Q: The target is the sulfurtransferase complex subunit TusB from Zhongshania, and the binder is a 90-residue minibinder.
Target sequence: MRLHILNSPESLSRCQSLLVETDSLIFIEDAAVLACRQLSGVNADISLYALDDDLKRRGIIAASNVNAVTMEEFVDLCAEHSQCLSW
Starting binder, the first template: SLLFYLIAKQFGTATVKEARKKVKKAVREYGVSKAFVQMAFMVYEYYQLAKKVGKKEARKEFLNQIENMDNKSAKRFYEENREIIEELLN

Modelled complex:
């Protein structure tokens, strides 16, 4: 299971075809805008996260299926997945 | 940065639990960046892969990840710390 780290809205198109059901996405920096969007073509079983500081800095209220996390929880996510991929 | 090197050099003999603890401490005590965290786990994964398939193949995978990322802050972190990161991969 992999953690995909996206730092721009364009990052999703680069990784979307590689996603499997056991993967997670985390939206950081400018990708935080994805946390309030409907993500067409993304399997509903994929776990969704966003960095809370990036949401707050941008005034974004994350959708109910997106888990807002702290920097320490971001480290926990990185350690809990067998691989981290940055897009 | 010197802090990144001192932490990441320990990953050659660290468990994932030990690596997590050290990186979390860096977040709490020094406010390290998201790029620091991303690069730290990329180096940790390099060491794990190198134990399985050797440094040459693990280095290829690390560099392939750098090349494939569109993450400007993580790429900039790599470029700014290229020499110390390259030393860790040796």
């Amino acid at each position: 299971m992999r953690l995909h780290i996206l730092n721009s809205p364009e990052s999703l198109s680069r990784c979307q075809s590689l996603l499997v059901e056991t993967d997670s996405l985390i939206f950081i920096e400018d990708a935080a805008v994805l946390a309030c969007r409907q993500l067409s073509g993304v399997n509903a079983d994929i776990s969704l996260y966003a960095l809370d500081d990036d949401l707050k800095r941008r005034g974004i209220i994350a959708a109910s299926n997106v888990n807002a996390v702290t920097m320490e929880e971001f480290v926990d996510l990185c350690a809990e997945h067998s691989q981290c991929l940055s897009w | 940065s010197l802090l990144f090197y001192l932490i990441a050099k320990q990953f050659g003999t660290a468990t994932v639990k030990e690596a997590r603890k050290k990186v979390k401490k860096a977040v709490r005590e020094y406010g390290v960046s998201k790029a620091f965290v991303q690069m730290a786990f990329m180096v940790y994964e390099y060491y794990q892969l190198a134990k399985k398939v050797g440094k040459k193949e693990a280095r290829k995978e690390f560099l392939n990840q750098i090349e494939n990322m569109d993450n400007k802050s993580a790429k900039r972190f790599y470029e700014e710390n290229r020499e110390i990161i390259e030393e860790l991969l040796n």
The structures and the binding effects discussed here are all calculated; none has been measured. The first mutant combines V27T in binder helix 2, S33A in the loop after it, K34L at the start of helix 3 and E61V in helix 4. What's the verdict?

A: Unfavourable, with much weaker predicted binding, so the template stays. In the template, Val27 rests against the target's Met71, while Lys34 lies over Ile28, Glu29, Leu51, Met71 and Phe74 and forms salt bridges with Glu29 and Asp54. Ser33 has only marginal contact and Glu61 none that lasts. The mutant's predicted pose is too uncertain to show new contacts. A plausible factor is that leucine cannot pair with the two acids, but the four swaps aren't separated.

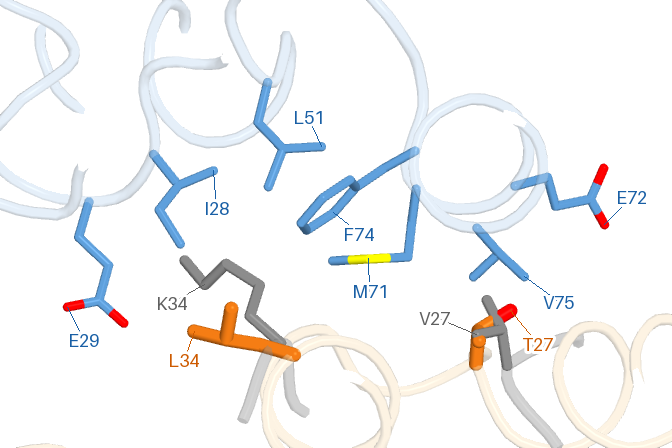
K34L and V27T near the target's Glu29, Leu51, Met71 and Phe74, with old side chains gray, new ones orange and target residues blue. In every panel, a dashed line is a polar contact in that particular model; some don't hold up in repeat predictions, and the text doesn't count them.

Q: Does combining K34V, F41Y, E61D and Q65L reduce how well the binder holds onto the target? Phe41 is in the middle of helix 3, and Gln65 is in helix 4.

A: Yes, the predicted hold is greatly reduced, and the template stays. Val34 still covers the same five target residues as Lys34, but both salt bridges are gone. Tyr41 stays against the target's Cys78 and Ala79 and loses Val75. Position 61 remains without lasting contact, and Leu65 loses a light touch on Cys84 and Leu85. Elsewhere, Glu45 lets go of Gln83 and Met69 of Ser86. The missing charge at 34 probably contributes, since the greasy contact there survives.

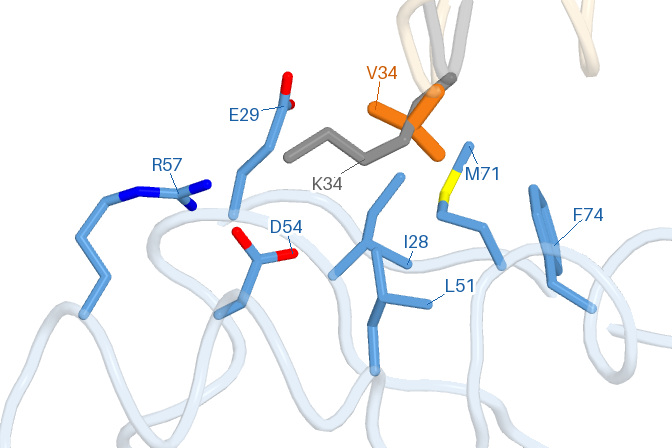
K34V beside the target's Glu29, Asp54, Met71 and Phe74.

Q: Would Q38N, E61R, N68Q and N71G together be a gain or a loss for binding? Gln38 is in helix 3, Asn68 ends helix 4, and Asn71 is in the loop that follows.

A: Neither one: predicted binding is about the same, and the template is kept. Asn38 retains the hydrogen bond to the target's Ser86 but no longer reaches Ile5, as expected of a shorter side chain. Arg61 finds no lasting partner. At 68, a hydrogen bond from the binder's backbone to Arg14 gives way to contact with Trp87. Gly71 loses both the hydrogen bond and the contact Asn71 made with Asn7. These losses appear tolerable as a set, though one swap could be masking another.

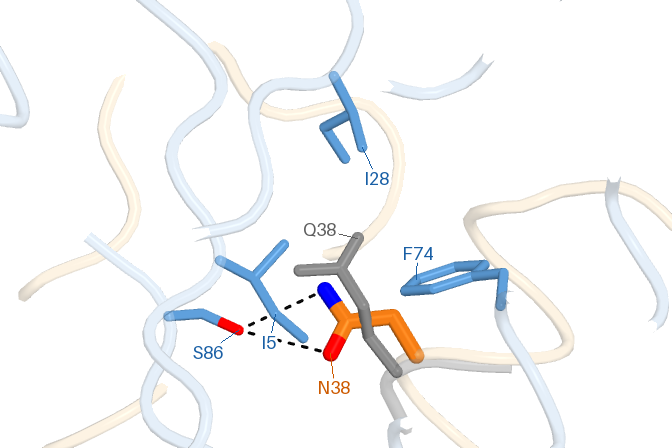
Q38N near the target's Ile5 and Ser86.

Q: In what direction, if any, would R20K, K24I, F41L and S73K move binding? Positions 20 and 24 are on helix 2, and Ser73 is in helix 5.

A: Sharply downward, by prediction, so the template stays. Arg20 bridges the target's Asp76 and Glu80 and lies against Ala79. Lys24 pairs with Asp76 and also touches Glu72 and Val75. Phe41 fills a patch made by Val75, Cys78 and Ala79, and Ser73 hydrogen-bonds to Glu29. No dependable pose emerges for the mutant, so the fate of these contacts is unknown. Isoleucine at 24 does put an uncharged side chain among acids, which probably doesn't help.

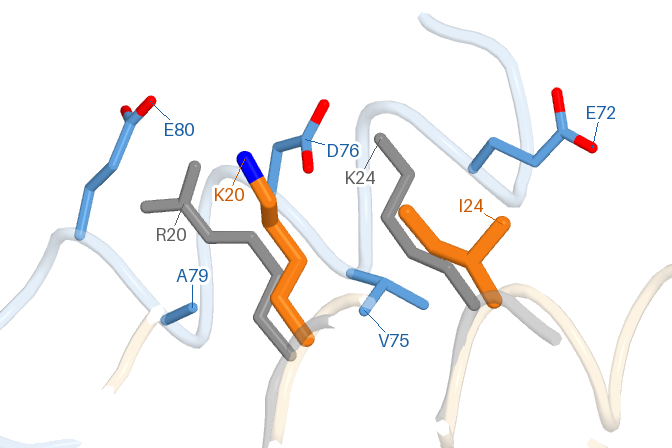
R20K and K24I facing the target's Glu72, Asp76, Ala79 and Glu80.

Q: Assess whether the V16Y, R20N, K34R, V37F mutant is likely to gain or lose affinity. Val16 is in helix 2, and Val37 is in helix 3.

A: Likely to lose a great deal of affinity, according to the prediction; the template is unchanged. Val16 sits on the target's Ala79, and Val37 on Phe74 and Val75. R20N removes the charge that pairs with Asp76 and Glu80, whereas K34R keeps a positive charge near Glu29 and Asp54. Because the new pose is unreliable, the contacts don't say which swap does the harm. The larger rings at 16 and 37 may be hard to fit.

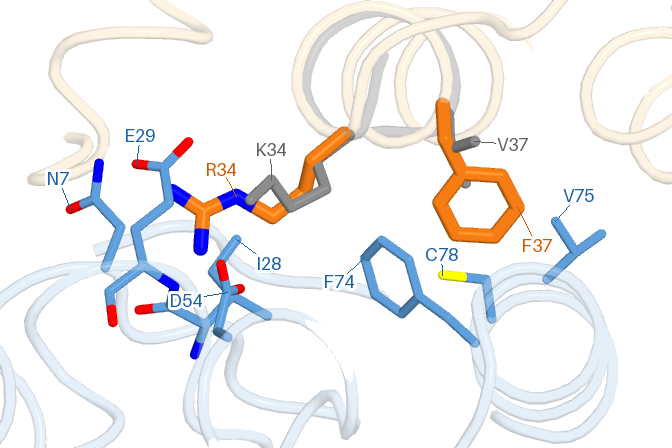
K34R and V37F, laid onto the earlier design's pose, near the target's Glu29, Asp54, Phe74 and Val75.

Q: Does R28Y with S33I, N68I and M69L make the binder stick better? Arg28 is towards the end of helix 2, and Met69 is in the loop after helix 4.

A: No, it makes predicted binding much worse, and the template holds its place. Arg28 forms a salt bridge with the target's Glu72, which neutral tyrosine cannot replace. Ser33 only grazes Met71, Asn68 uses its backbone to hydrogen-bond to Arg14, and Met69 rests on Ser86. The mutant's placement is too unsure to trace what follows. Losing the charge at 28 is one likely cost among four changes.

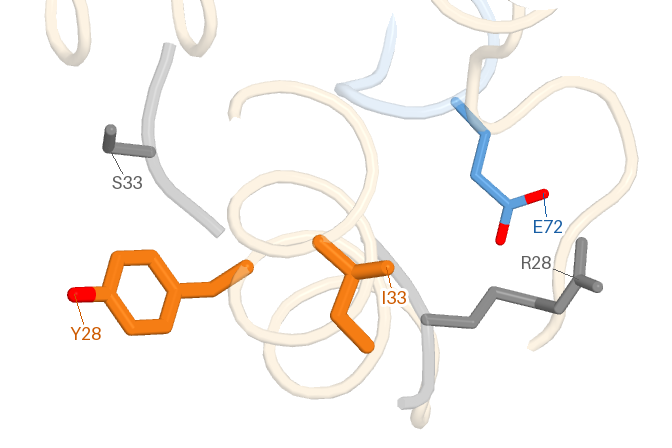
R28Y and S33I, laid onto the earlier design's pose, near the target's Glu72.

Q: What's the verdict on R28G, V32E, V37L and N71D? Val32 is in the loop between helices 2 and 3.

A: Unfavourable, with far weaker predicted binding; the template remains. Glycine at 28 has no side chain to pair with the target's Glu72. Val32 is only at the fringe of Met71, but glutamate brings a negative charge there. V37L alters the side chain against Phe74 and Val75, and N71D changes the one bonded to Asn7. With no trustworthy pose, the shares can't be divided, though the lost positive charge at 28 is a reasonable suspect.

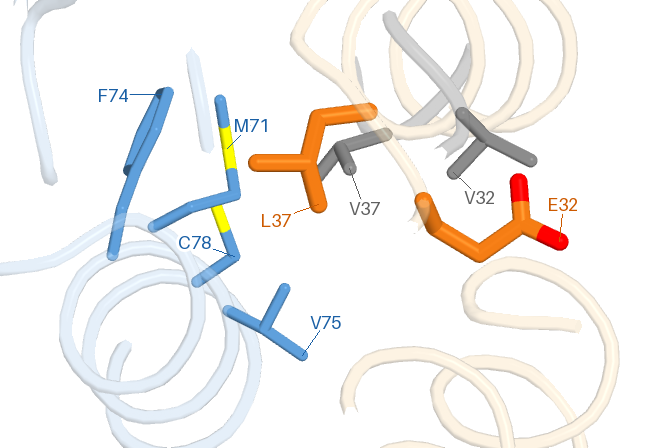
V37L and V32E near the target's Met71, Phe74 and Val75.

Q: Does the set R28K, F41Y, Q65M and S73R reduce the binder's hold on the target?

A: Yes, the hold is predicted to be much reduced, and the template stays. Yet several contacts look richer. Tyr41 keeps the target's Val75, Cys78 and Ala79 and adds a hydrogen bond to the backbone of Val75. Met65 settles on Leu85, and Arg73 gains a salt bridge with Glu29. On the other side, Lys28 still touches Glu72 without the salt bridge, and Lys34 trades Phe74 for Asp54. These contacts don't explain so large a drop.

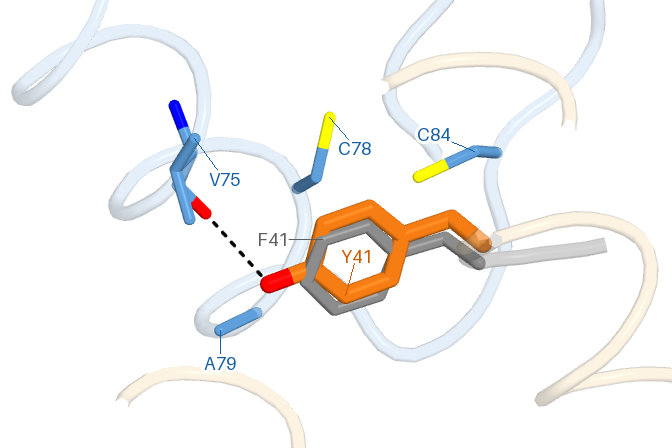
F41Y against the target's Val75, Cys78 and Ala79.

Q: Would S33I, V37I, Q65H and K72Q be a gain or a loss for binding? Lys72 is at the start of helix 5.

A: A loss, and a large one by prediction, so the template is unchanged. Val37 is the one substantial contact here, lying on the target's Phe74 and Val75. Ser33, Gln65 and Lys72 have only slight contact, with Met71, with Cys84 and Leu85, and with Asn7 respectively. The mutant has no reliable pose. Isoleucine is greasy like valine but bulkier, so crowding at 37 is possible; bulk at 33 is equally open to suspicion.

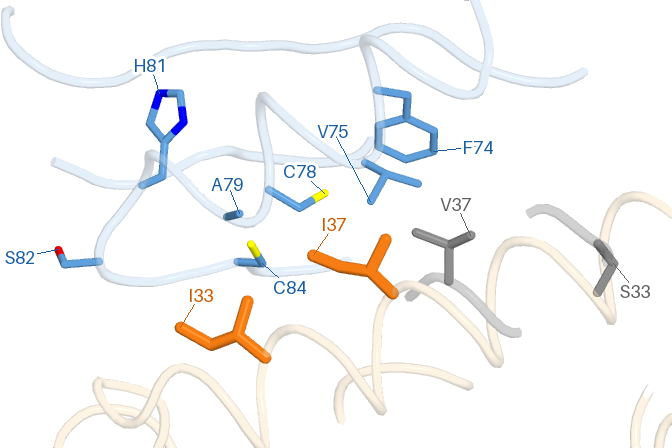
V37I and S33I near the target's Phe74, Val75 and Cys78.

Q: In what direction would V23G, K24R, E45H and N71D move binding? Val23 is in helix 2, and Glu45 is in helix 3.

A: Upward: predicted binding is better, and all four swaps carry forward into a new template. Arg24 keeps Lys24's contacts and pairs with the target's Glu72 as well as Asp76. His45 replaces one hydrogen bond, to the backbone of Cys84, with bonds to the backbones of Cys78, His81 and Ser82, and touches Ser82, Gln83 and Cys84. There are costs: Gly23 nearly loses Val75, Asp71 drops its hydrogen bond to Asn7, Arg20 gives up Asp76's salt bridge and Ala79, and Asn68's backbone bond to Arg14 goes. Val16 gains Glu80, Val27 gains Glu72, and Glu61 gains a hydrogen bond to Gln83. The added polar pairing at 24 and 45 plausibly outweighs the losses.

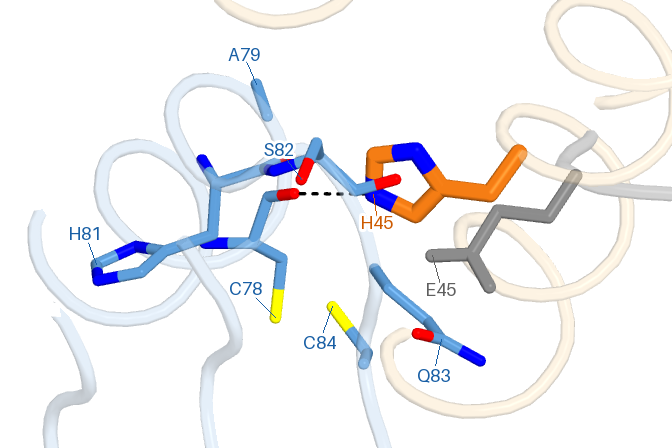
E45H among the target's Cys78, His81, Ser82, Gln83 and Cys84.

Q: On this new template, assess whether S33I, F41L, M69S and D71Q together are likely to gain or lose affinity.

A: Likely to lose affinity, by a wide predicted margin; the new template stands. Phe41 still covers the target's Val75, Cys78 and Ala79, Met69 still lies on Ser86, and Asp71 touches Asn7. The replacements have no dependable pose. Leucine lacks phenylalanine's flat aromatic ring and serine is much smaller than methionine, so poorer filling of the surface is a fair inference, without a culprit.

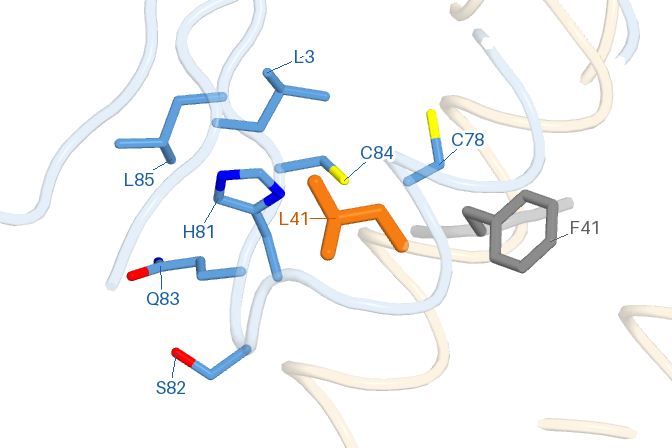
F41L, laid onto the earlier design's pose, near the target's Cys78, His81 and Cys84.

Q: Does combining F41M, H45Q, Q65A and D70E make the binder stick better? Asp70 is in the loop before helix 5.

A: No, it makes predicted binding much worse, and the template is kept. Met41 loses the target's Val75 while keeping Cys78 and Ala79. Gln45 bonds to the backbones of Cys78 and Cys84, but no longer to those of His81 and Ser82. Ala65 is too short to hold Leu85. Glu70 retains the salt bridge with Arg14 and adds Trp87, so that swap shows no obvious harm. Val16 also loses Glu80, and Glu61 loses Gln83. The thinner contacts at 41, 45 and 65 probably add up.

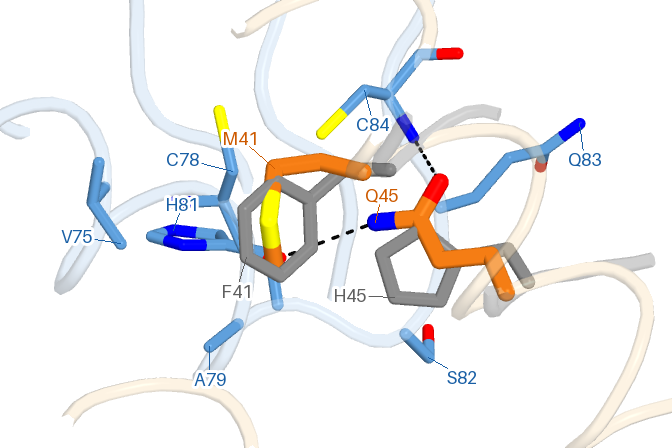
H45Q and F41M near the target's Val75, Cys78, His81 and Ser82.

Q: What's the verdict on R20Q, R24K, H45Q and M69G?

A: Unfavourable, with much weaker predicted binding; the template doesn't change. Arg20 currently pairs with the target's Glu80 and touches Asp76, and neutral glutamine gives up that charge. R24K retains a charge where arginine pairs with Glu72 and Asp76. H45Q disturbs the residue bonded to three backbone positions, and M69G strips away the side chain on Ser86. The pose is uncertain, so the lost charge at 20 is only one probable contributor.

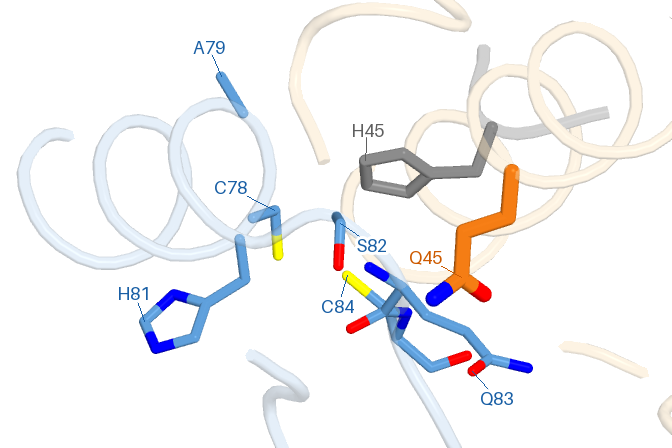
H45Q, laid onto the earlier design's pose, near the target's Cys78, His81 and Ser82.

Q: Does K34N, together with H45I, M69Q and D70S, reduce the hold on the target?

A: Yes, the predicted hold falls greatly, and the template stays. Lys34 bridges the target's Glu29 and Asp54, His45 bonds to the backbones of Cys78, His81 and Ser82, and Asp70 forms a salt bridge with Arg14. Asparagine and serine carry no charge, and isoleucine's side chain cannot hydrogen-bond. Met69's place on Ser86 is altered too. No reliable pose shows what remains, but losing several polar partners at once fits the result.

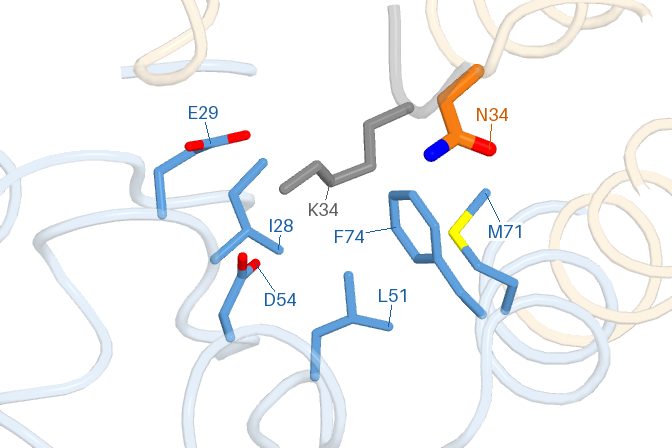
K34N, laid onto the earlier design's pose, near the target's Glu29, Asp54 and Phe74.

Q: Would L6N, M42H, Y44F and A74V be a gain or a loss for binding? Leu6 is in helix 1, positions 42 and 44 are in helix 3, and Ala74 is in helix 5.

A: A gain, by prediction, and all four swaps join the template. The clearest change is at 42: methionine only brushes the target's Cys84, whereas histidine sits firmly against it and hydrogen-bonds to Ser86. Position 6 has no lasting target contact before or after, Phe44 grazes Ala79 just as Tyr44 did, and Val74 adds a faint touch on Ser86. Glu61's bond to Gln83 is lost. The new polar contact at 42 is the likeliest help, though it wasn't tested alone.

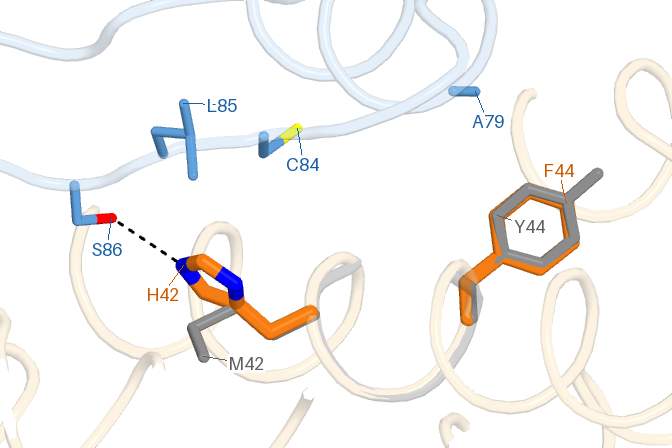
M42H and Y44F near the target's Ala79, Cys84 and Ser86.

Q: In what direction would G23V, R24N, H42I and D71T move binding from this template?

A: Strongly downward, by prediction, so the template stays as it is. Val23 does regain the target's Val75, and Arg28 and Gln65 pick up Glu72 and the backbone of Cys84. But Asn24 swaps two salt bridges for one hydrogen bond to Asp76, Ile42 loses the bond to Ser86 and most of its contact, and Thr71 loses its bond to Asn7. Val16 and Arg20 both let go of Glu80, and Val27 of Glu72. Lost charge pairing at 24 is a probable part of the drop.

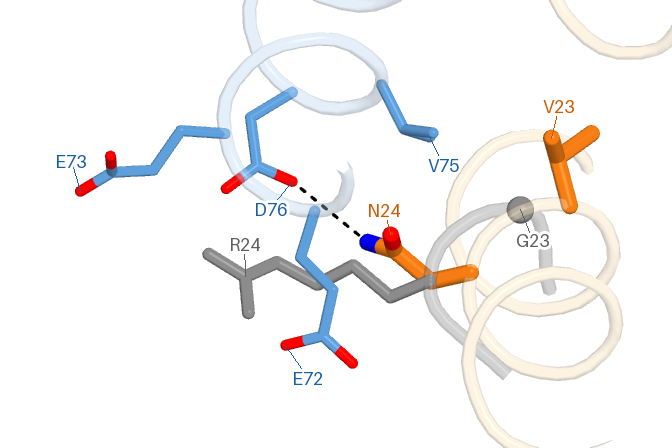
R24N and G23V near the target's Glu72, Val75 and Asp76.

Q: Which design is the overall best, and what separates it from the start?

A: The template carrying V23G, K24R, E45H, N71D, L6N, M42H, Y44F and A74V. It is predicted to bind better than the starting design, with a confident modelled interface.
Best design: SLLFYNIAKQFGTATVKEARKKGRKAVREYGVSKAFVQMAFHVFHYYQLAKKVGKKEARKEFLNQIENMDDKSVKRFYEENREIIEELLN

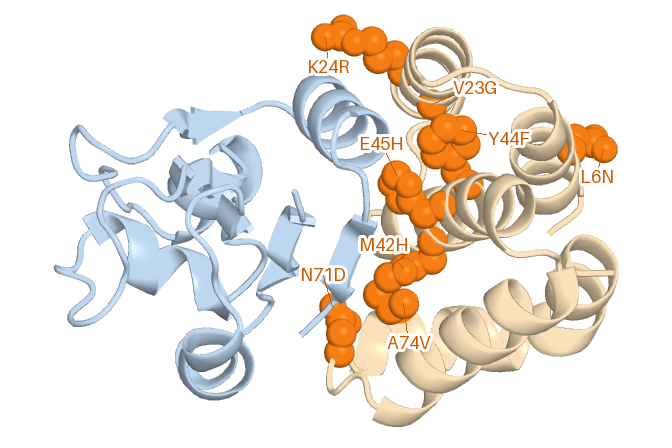
The whole complex, target pale blue and binder pale orange, with side chains that differ from the start as orange spheres.

Q: What does this target want from a binder?

A: The predictions favor positive charge facing the target's acidic helix. Arginine at 20 and 24 meets Glu72, Asp76 and Glu80, and lysine at 34 reaches Glu29 and Asp54. Every mutant that changes 20 or 34 falls far behind, even with a charge-keeping swap, but always alongside other edits. Between those charges, the greasy patch of Phe74, Val75, Cys78 and Ala79 seems best served by valine at 37 and phenylalanine at 41; no replacement tried at either appears in a better design.

Along the target's 81–86 stretch, polar side chains that can hydrogen-bond are favored: histidine at 42 and 45, with glutamine or asparagine at 38. Methionine at 69 covers Ser86, and an acid at 70 suits Arg14. Position 71 is less clear, since aspartate appears in both a better and a worse mutant, and glycine in a neutral one.

What to avoid, on these predictions, is removing charge at 20, 24 or 34, or putting isoleucine at 33, 42 or 45. Since edits always came in fours, these remain leanings rather than proven single effects. Extra contacts alone are no guarantee either: the mutant with tyrosine at 41 and arginine at 73 gains several and still fares much worse.